Student: The target is a nucleotidyltransferase from Gammaproteobacteria: MNANPDRWKQRLQNLIKAQQRLKRACAQESYSELELAGLVQTFEFSFELTWKTLKDLLEFEGFDVASPRSVFRTALEAKHLSSEQCEIMLEALIKRNLLAHTYDESNVLEAQSLILESFSPVIEQITQSLESKSLETKH

The starting nanobody is: QLQLVESGGGLVQAGGSMRLSCAASGFSGILSMGWHRQAPGKQRELVAKIALVLTTYDDSVKGRFTISRDNTKNTVYLQMNSLKVEDTAVYYCAARIYLGGTKLDYWGQGTQVTVSS

A model of the two together, with the target as the first chain:
Amino acid sequence: MNANPDRWKQRLQNLIKAQQRLKRACAQESYSELELAGLVQTFEFSFELTWKTLKDLLEFEGFDVASPRSVFRTALEAKHLSSEQCEIMLEALIKRNLLAHTYDESNVLEAQSLILESFSPVIEQITQSLESKSLETKH
Amino acid sequence: QLQLVESGGGLVQAGGSMRLSCAASGFSGILSMGWHRQAPGKQRELVAKIALVLTTYDDSVKGRFTISRDNTKNTVYLQMNSLKVEDTAVYYCAARIYLGGTKLDYWGQGTQVTVSS
């Protein structure tokens, strides 16, 4: 018996909610300093759920993956991500790790542009692709 | 002064190809550039956008149009293949910057693309 197939689908439901909150947070025209901190936190939460949902899916498919980097690269090999999506998510990992080590208004402003223009759209694309895959495996 | 300069528009036969260019000058830290178009009587609509390596296309142009970017020149290109009469529009280059947490969009003057049957 494979790993519980509902684990990745259960986590997907949380990812959908998180991605919708991130999309709403990205819709503002301007951000206060506090709102930028909230945007970063919302991005980090969605990012965490994205790679963990992919991890659960890959484990269901028989892959043995542990780190976010191995998850994204294995997801590319397994055709769950495009090369563009994989590259963007690897960049998102680097920026997420940088923000964890350095609180700095300039780093937050740099992250804002990357989140709004690249990371959030890719998380949305991945979420939608996983949603479609969830429906295909439904009995 | 912040400027977007488009080039490459004109008249082309249906089925043909055309390449648009947009050079950005006076900008620092542009992360997103793209092309929009406005056909007569219609609202301006996104055609293609590039942010880092992430490309986004309107469904009507997927497989026919390709956006690319030369970061060393701050220039974006739109390669348009298999052109249709429906692609006739004014094409605008757009760039997005962020200033103090605020999104600011800049537009070029537009270049006419006319596709004849």

All structures and outcomes here are predicted rather than measured, so real binding may differ.

Is the nanobody mutation G100D predicted to harm binding?

Tutor: No, it is about neutral. G100, in the binder's CDR3 loop, only grazes target Y31 and L109, so it may have little to lose. The aspartate version cannot be placed reliably. The starting design remains the parent, meaning the best candidate so far.

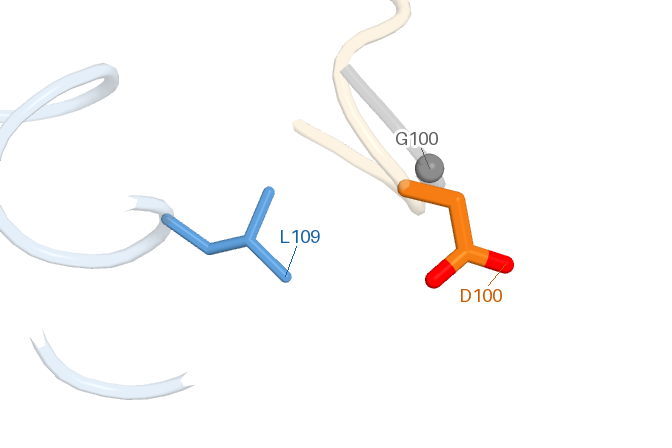
G100D beside target L109, with the old residue in gray, the new one in orange and the target in blue. In every panel, a dashed line is a polar contact in that particular model; the text counts only contacts that most of the models share.

Student: Where does S32Y+A51T stand relative to the parent?

Tutor: Behind it in predicted binding. In the parent, S32 of CDR1 hydrogen bonds to target E117, while A51 of CDR2 rests against that glutamate and bonds through its backbone to target S118. The candidate has no dependable pose. Larger side chains may crowd this spot, but neither mutation can be blamed alone.

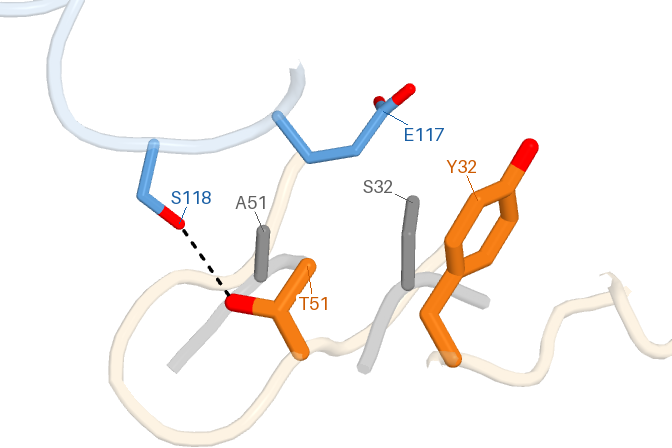
S32Y+A51T with target E117 and S118.

Student: Would R96H lose grip on the target?

Tutor: Yes, its grip is expected to loosen. R96 in CDR3 forms a salt bridge with target E117. The histidine's placement is uncertain, but being shorter and mostly uncharged, it probably cannot replace that pairing.

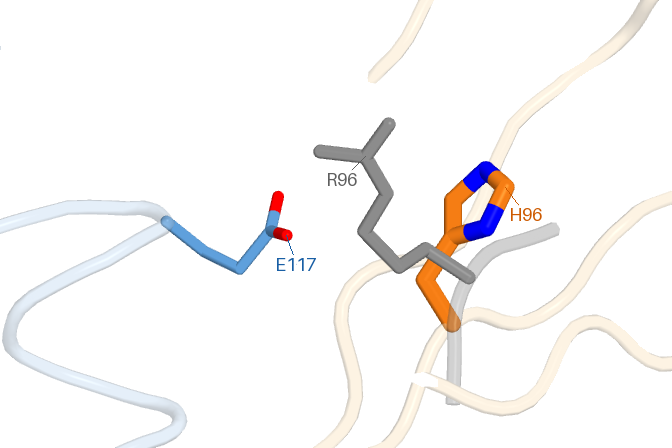
R96H with target E117.

Student: Is K103R a stronger or weaker binder than the parent?

Tutor: Stronger, by prediction, and it becomes the parent. The CDR3 lysine hydrogen bonds to the backbone of target C26 and Q28. Arginine gives up those bonds, keeps the main-chain bond to target E29 and now lies against that loop residue. Binder Y98 also gains contact with target Q112, and binder T102 a hydrogen bond to target S30, so the benefit may come from how the whole loop settles.

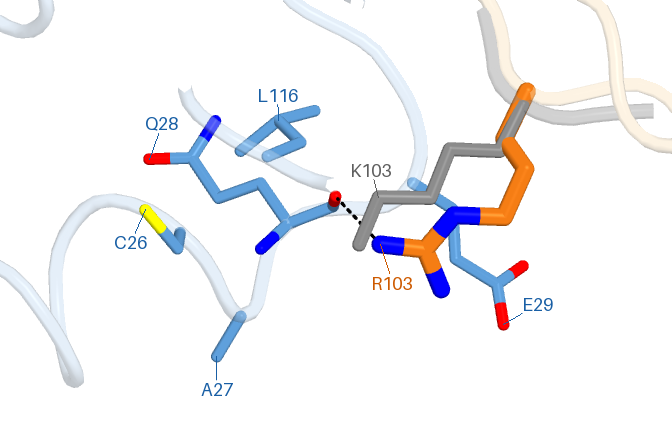
K103R with target C26, Q28, E29 and L116.

Student: Is V53I deleterious to binding?

Tutor: Yes, severely so in the prediction. V53 in CDR2 sits against target E87 and I88. Isoleucine adds just one carbon, yet no reliable arrangement emerges, and the contacts do not explain so large a drop.

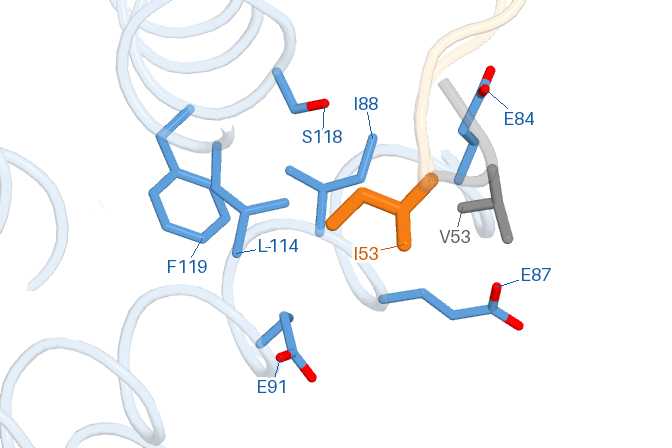
V53I with target E87, I88, E91 and their neighbors.

Student: How does K49H rank against the parent?

Tutor: Far behind in computed binding. K49 in CDR2 supplies another salt bridge to target E117. The histidine candidate cannot be positioned with confidence, but as at binder position 96, the glutamate seems to need a long, positively charged partner.

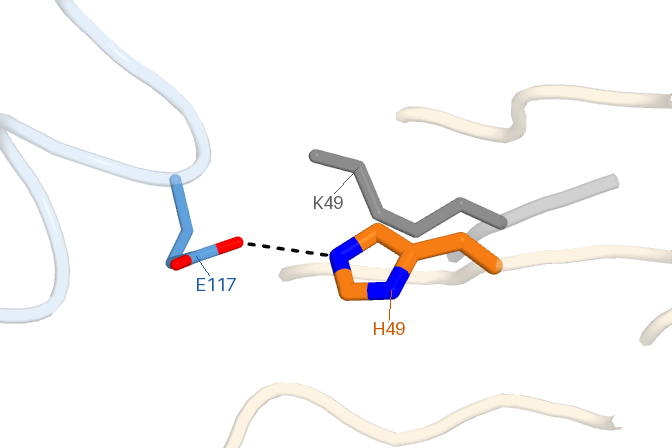
K49H with target E117.

Student: If Y98N were made, would its hold slacken?

Tutor: Yes, the predicted hold is much looser. Y98 in CDR3 lies across Q112, S113, L116 and E117 on a target helix and hydrogen bonds to E117. Where asparagine would sit is unclear, though it is probably too small to cover that surface.

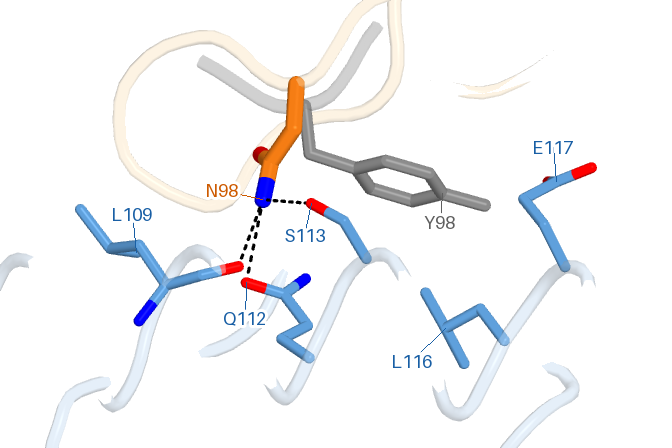
Y98N with target Q112, S113, L116 and E117.

Student: Does Y98F bind more strongly or more weakly than the parent?

Tutor: More weakly, as modelled. The ring still meets target S113 and L116, but contact with Q112 and E117 goes, including the hydroxyl's hydrogen bond. Binder L31, S32 and G101 lose contacts too. The drop is smaller than with asparagine, which suggests that both ring and hydroxyl contribute.

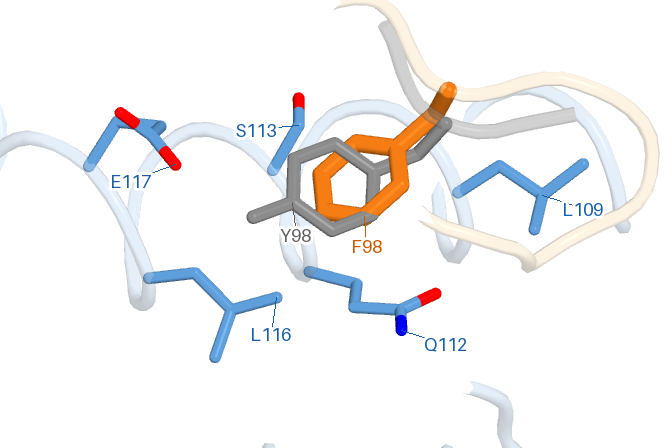
Y98F with target Q112, S113, L116 and E117.

Student: Does L31A hurt binding?

Tutor: No, it is predicted to help greatly, and it joins K103R in the parent. The CDR1 leucine presses on target S113 and L114, whereas alanine only brushes S113 and E117. No new bond accounts for the gain. Perhaps leucine's bulk keeps the surrounding binder residues from seating well on this helix.

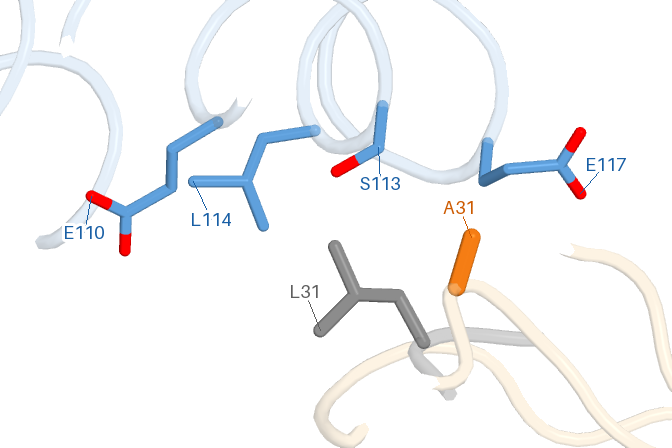
L31A with target S113, L114 and E117.

Student: Where does Y98N+T102R fall relative to this parent?

Tutor: Far behind in predicted binding. Binder N98 touches target Q112 and hydrogen bonds to S113, but loses tyrosine's contacts with L116 and E117. Binder T102 bonds to target S30, while arginine merely skims that loop. The parent's salt bridge from R103 to target E29 also disappears. Y98N's earlier result could explain the drop, leaving the effect of T102R unknown.

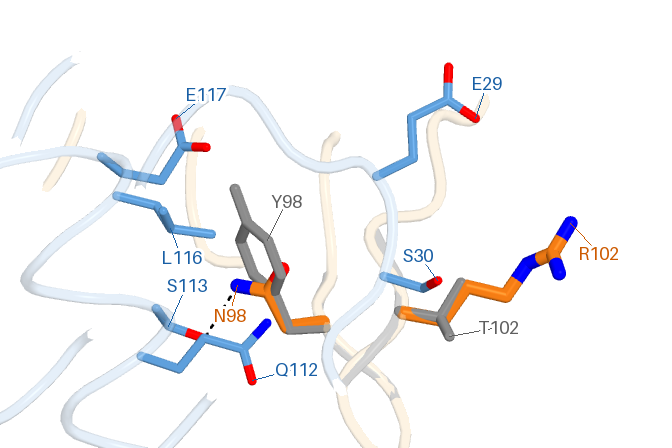
Y98N+T102R with target E29, S30, Q112, S113, L116 and E117.

Student: Would L52F+G101L lose grip?

Tutor: Yes, a large loss is expected. In CDR2, F52 keeps leucine's contact with target I88 and trades L114 for E91. In CDR3, L101 keeps the main-chain bond to target Y31 and spreads over target Y31, S32, E33, L36 and L109. However, the hydrogen bonds from binder G101 to target Q112 and from binder T102 to target S30 vanish. Added bulk may displace CDR3, though the two mutations cannot be separated.

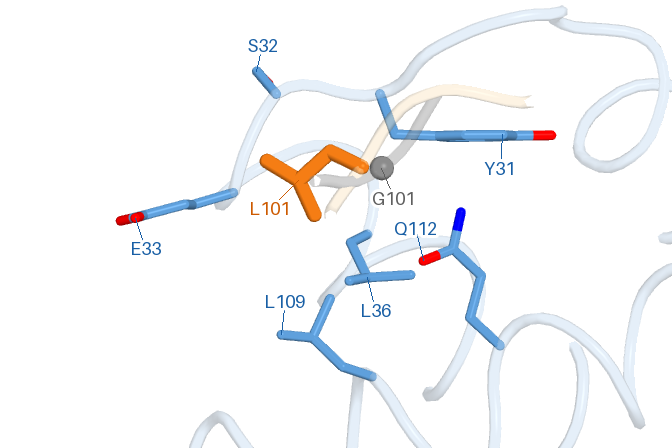
G101L with target Y31, S32, E33, L36, L109 and Q112.

Student: Is A51G stronger or weaker than the parent?

Tutor: Much weaker, by prediction. Binder A51 nestles against target E117, and the glycine candidate has no trustworthy pose. Removing the methyl group may both cost that contact and make CDR2 too flexible.

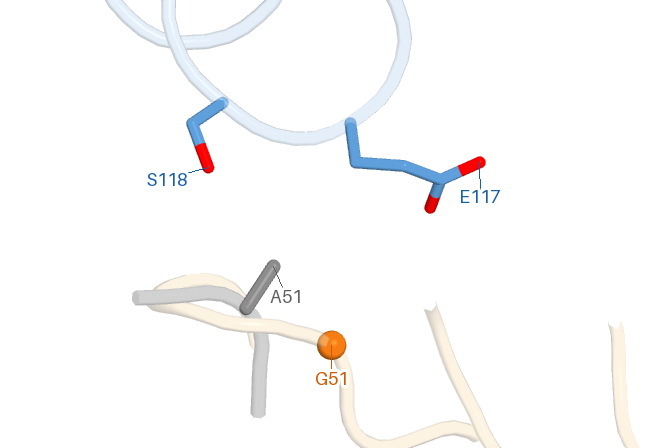
A51G with target E117 and S118.

Student: Is V53W+L54Y deleterious?

Tutor: Yes, computed binding falls sharply. Binder W53 keeps valine's contact with target I88 and exchanges E87 for E91 and S118. Binder L54 rests on target I88 and V122, while tyrosine leaves I88, lies along S118, P121 and V122, and hydrogen bonds to Q125. Meanwhile binder L52 loses target I88, and binder T55 its bond to target E84. Two adjacent large rings may overfill the space between the target helices, but neither is tested alone.

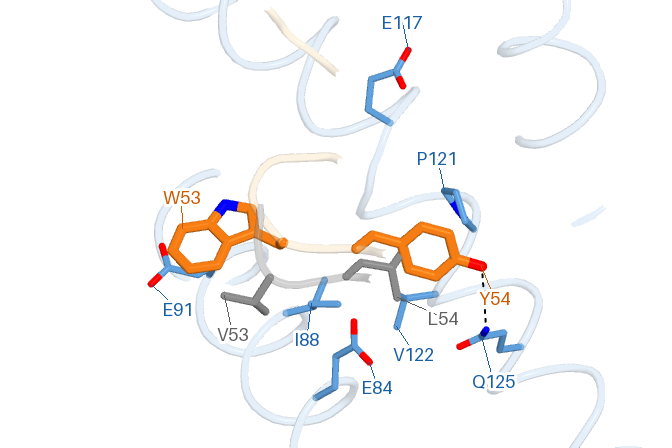
V53W+L54Y with target E84, I88, E91, P121, V122 and Q125.

Student: Where does L54T stand against the parent?

Tutor: Far behind in the predictions. Binder L54 covers the hydrophobic side chains of target I88 and V122. Threonine's position is unresolved, but a shorter, polar residue probably suits that patch poorly.

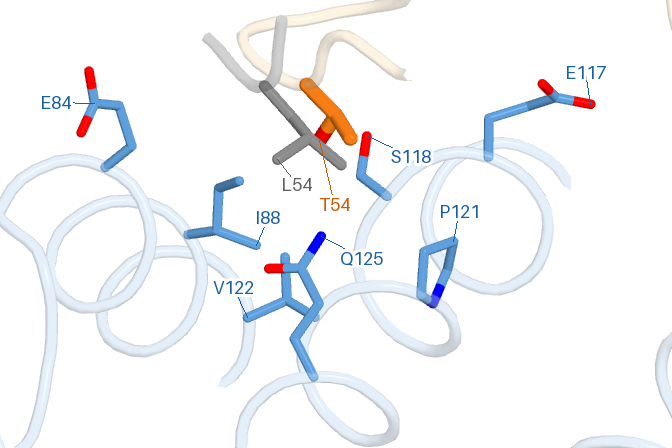
L54T with target I88, S118, P121 and V122.

Student: Would V53Y+R103K loosen the grip?

Tutor: No, the predicted grip tightens, and both mutations are kept. Where valine meets target E87 and I88, binder Y53 reaches I88, E91, L114, S118 and F119, and hydrogen bonds to E91. The restored K103 gives up arginine's packing and salt bridge with target E29, but regains the bonds to the C26 and Q28 backbone and touches L116. Binder L52 and T55 lose the same contacts as in V53W+L54Y, so those losses need not be decisive. Tyrosine plausibly helps by spanning the two helices, though its share is not isolated.

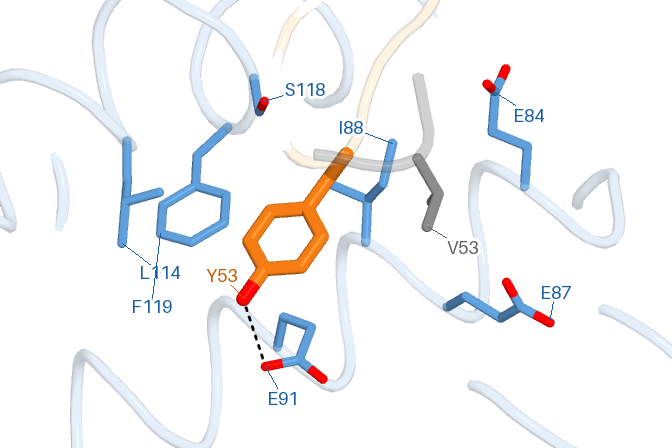
V53Y with target I88, E91, L114, S118 and F119.

Student: Which candidate is best overall?

Tutor: The one carrying L31A+V53Y, with lysine back at position 103: QLQLVESGGGLVQAGGSMRLSCAASGFSGIASMGWHRQAPGKQRELVAKIALYLTTYDDSVKGRFTISRDNTKNTVYLQMNSLKVEDTAVYYCAARIYLGGTKLDYWGQGTQVTVSS

Its predicted binding is far better than the starting design's, with moderate confidence in the modelled interface.

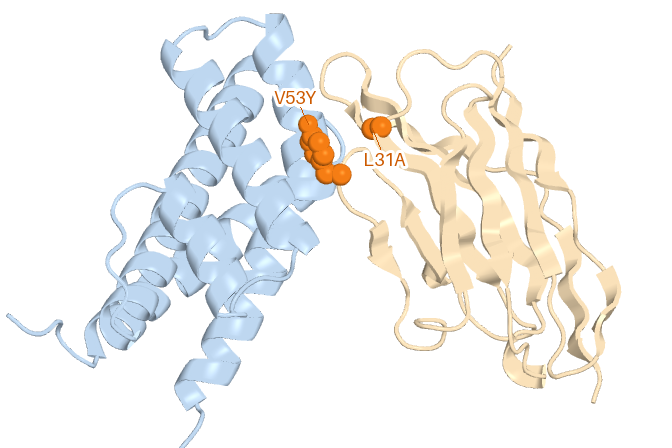
The final complex, with the target in pale blue, the binder in pale orange and the side chains changed by L31A+V53Y as orange spheres.

Student: What does this target want from a binder?

Tutor: The predictions favor surrounding target E117 with long, positive side chains at binder positions 49 and 96, serine at 32, alanine at 51, and tyrosine at 98 to cover the helix and supply a hydrogen bond. Nearby, at 31, alanine is much preferred to leucine.

In CDR2, they favor leucine at 54 against target I88 and V122, and the best candidate has tyrosine at 53 reaching target E91. In CDR3, binder G101, T102 and a lysine or arginine at 103 hold the target loop from Q28 to Y31.

They disfavor histidine at binder 49 or 96, glycine at 51, isoleucine at 53, threonine at 54, and loss of the ring or hydroxyl at 98. Paired enlargements at 32 and 51, 52 and 101, or 53 and 54 also fare poorly, even where they add contacts.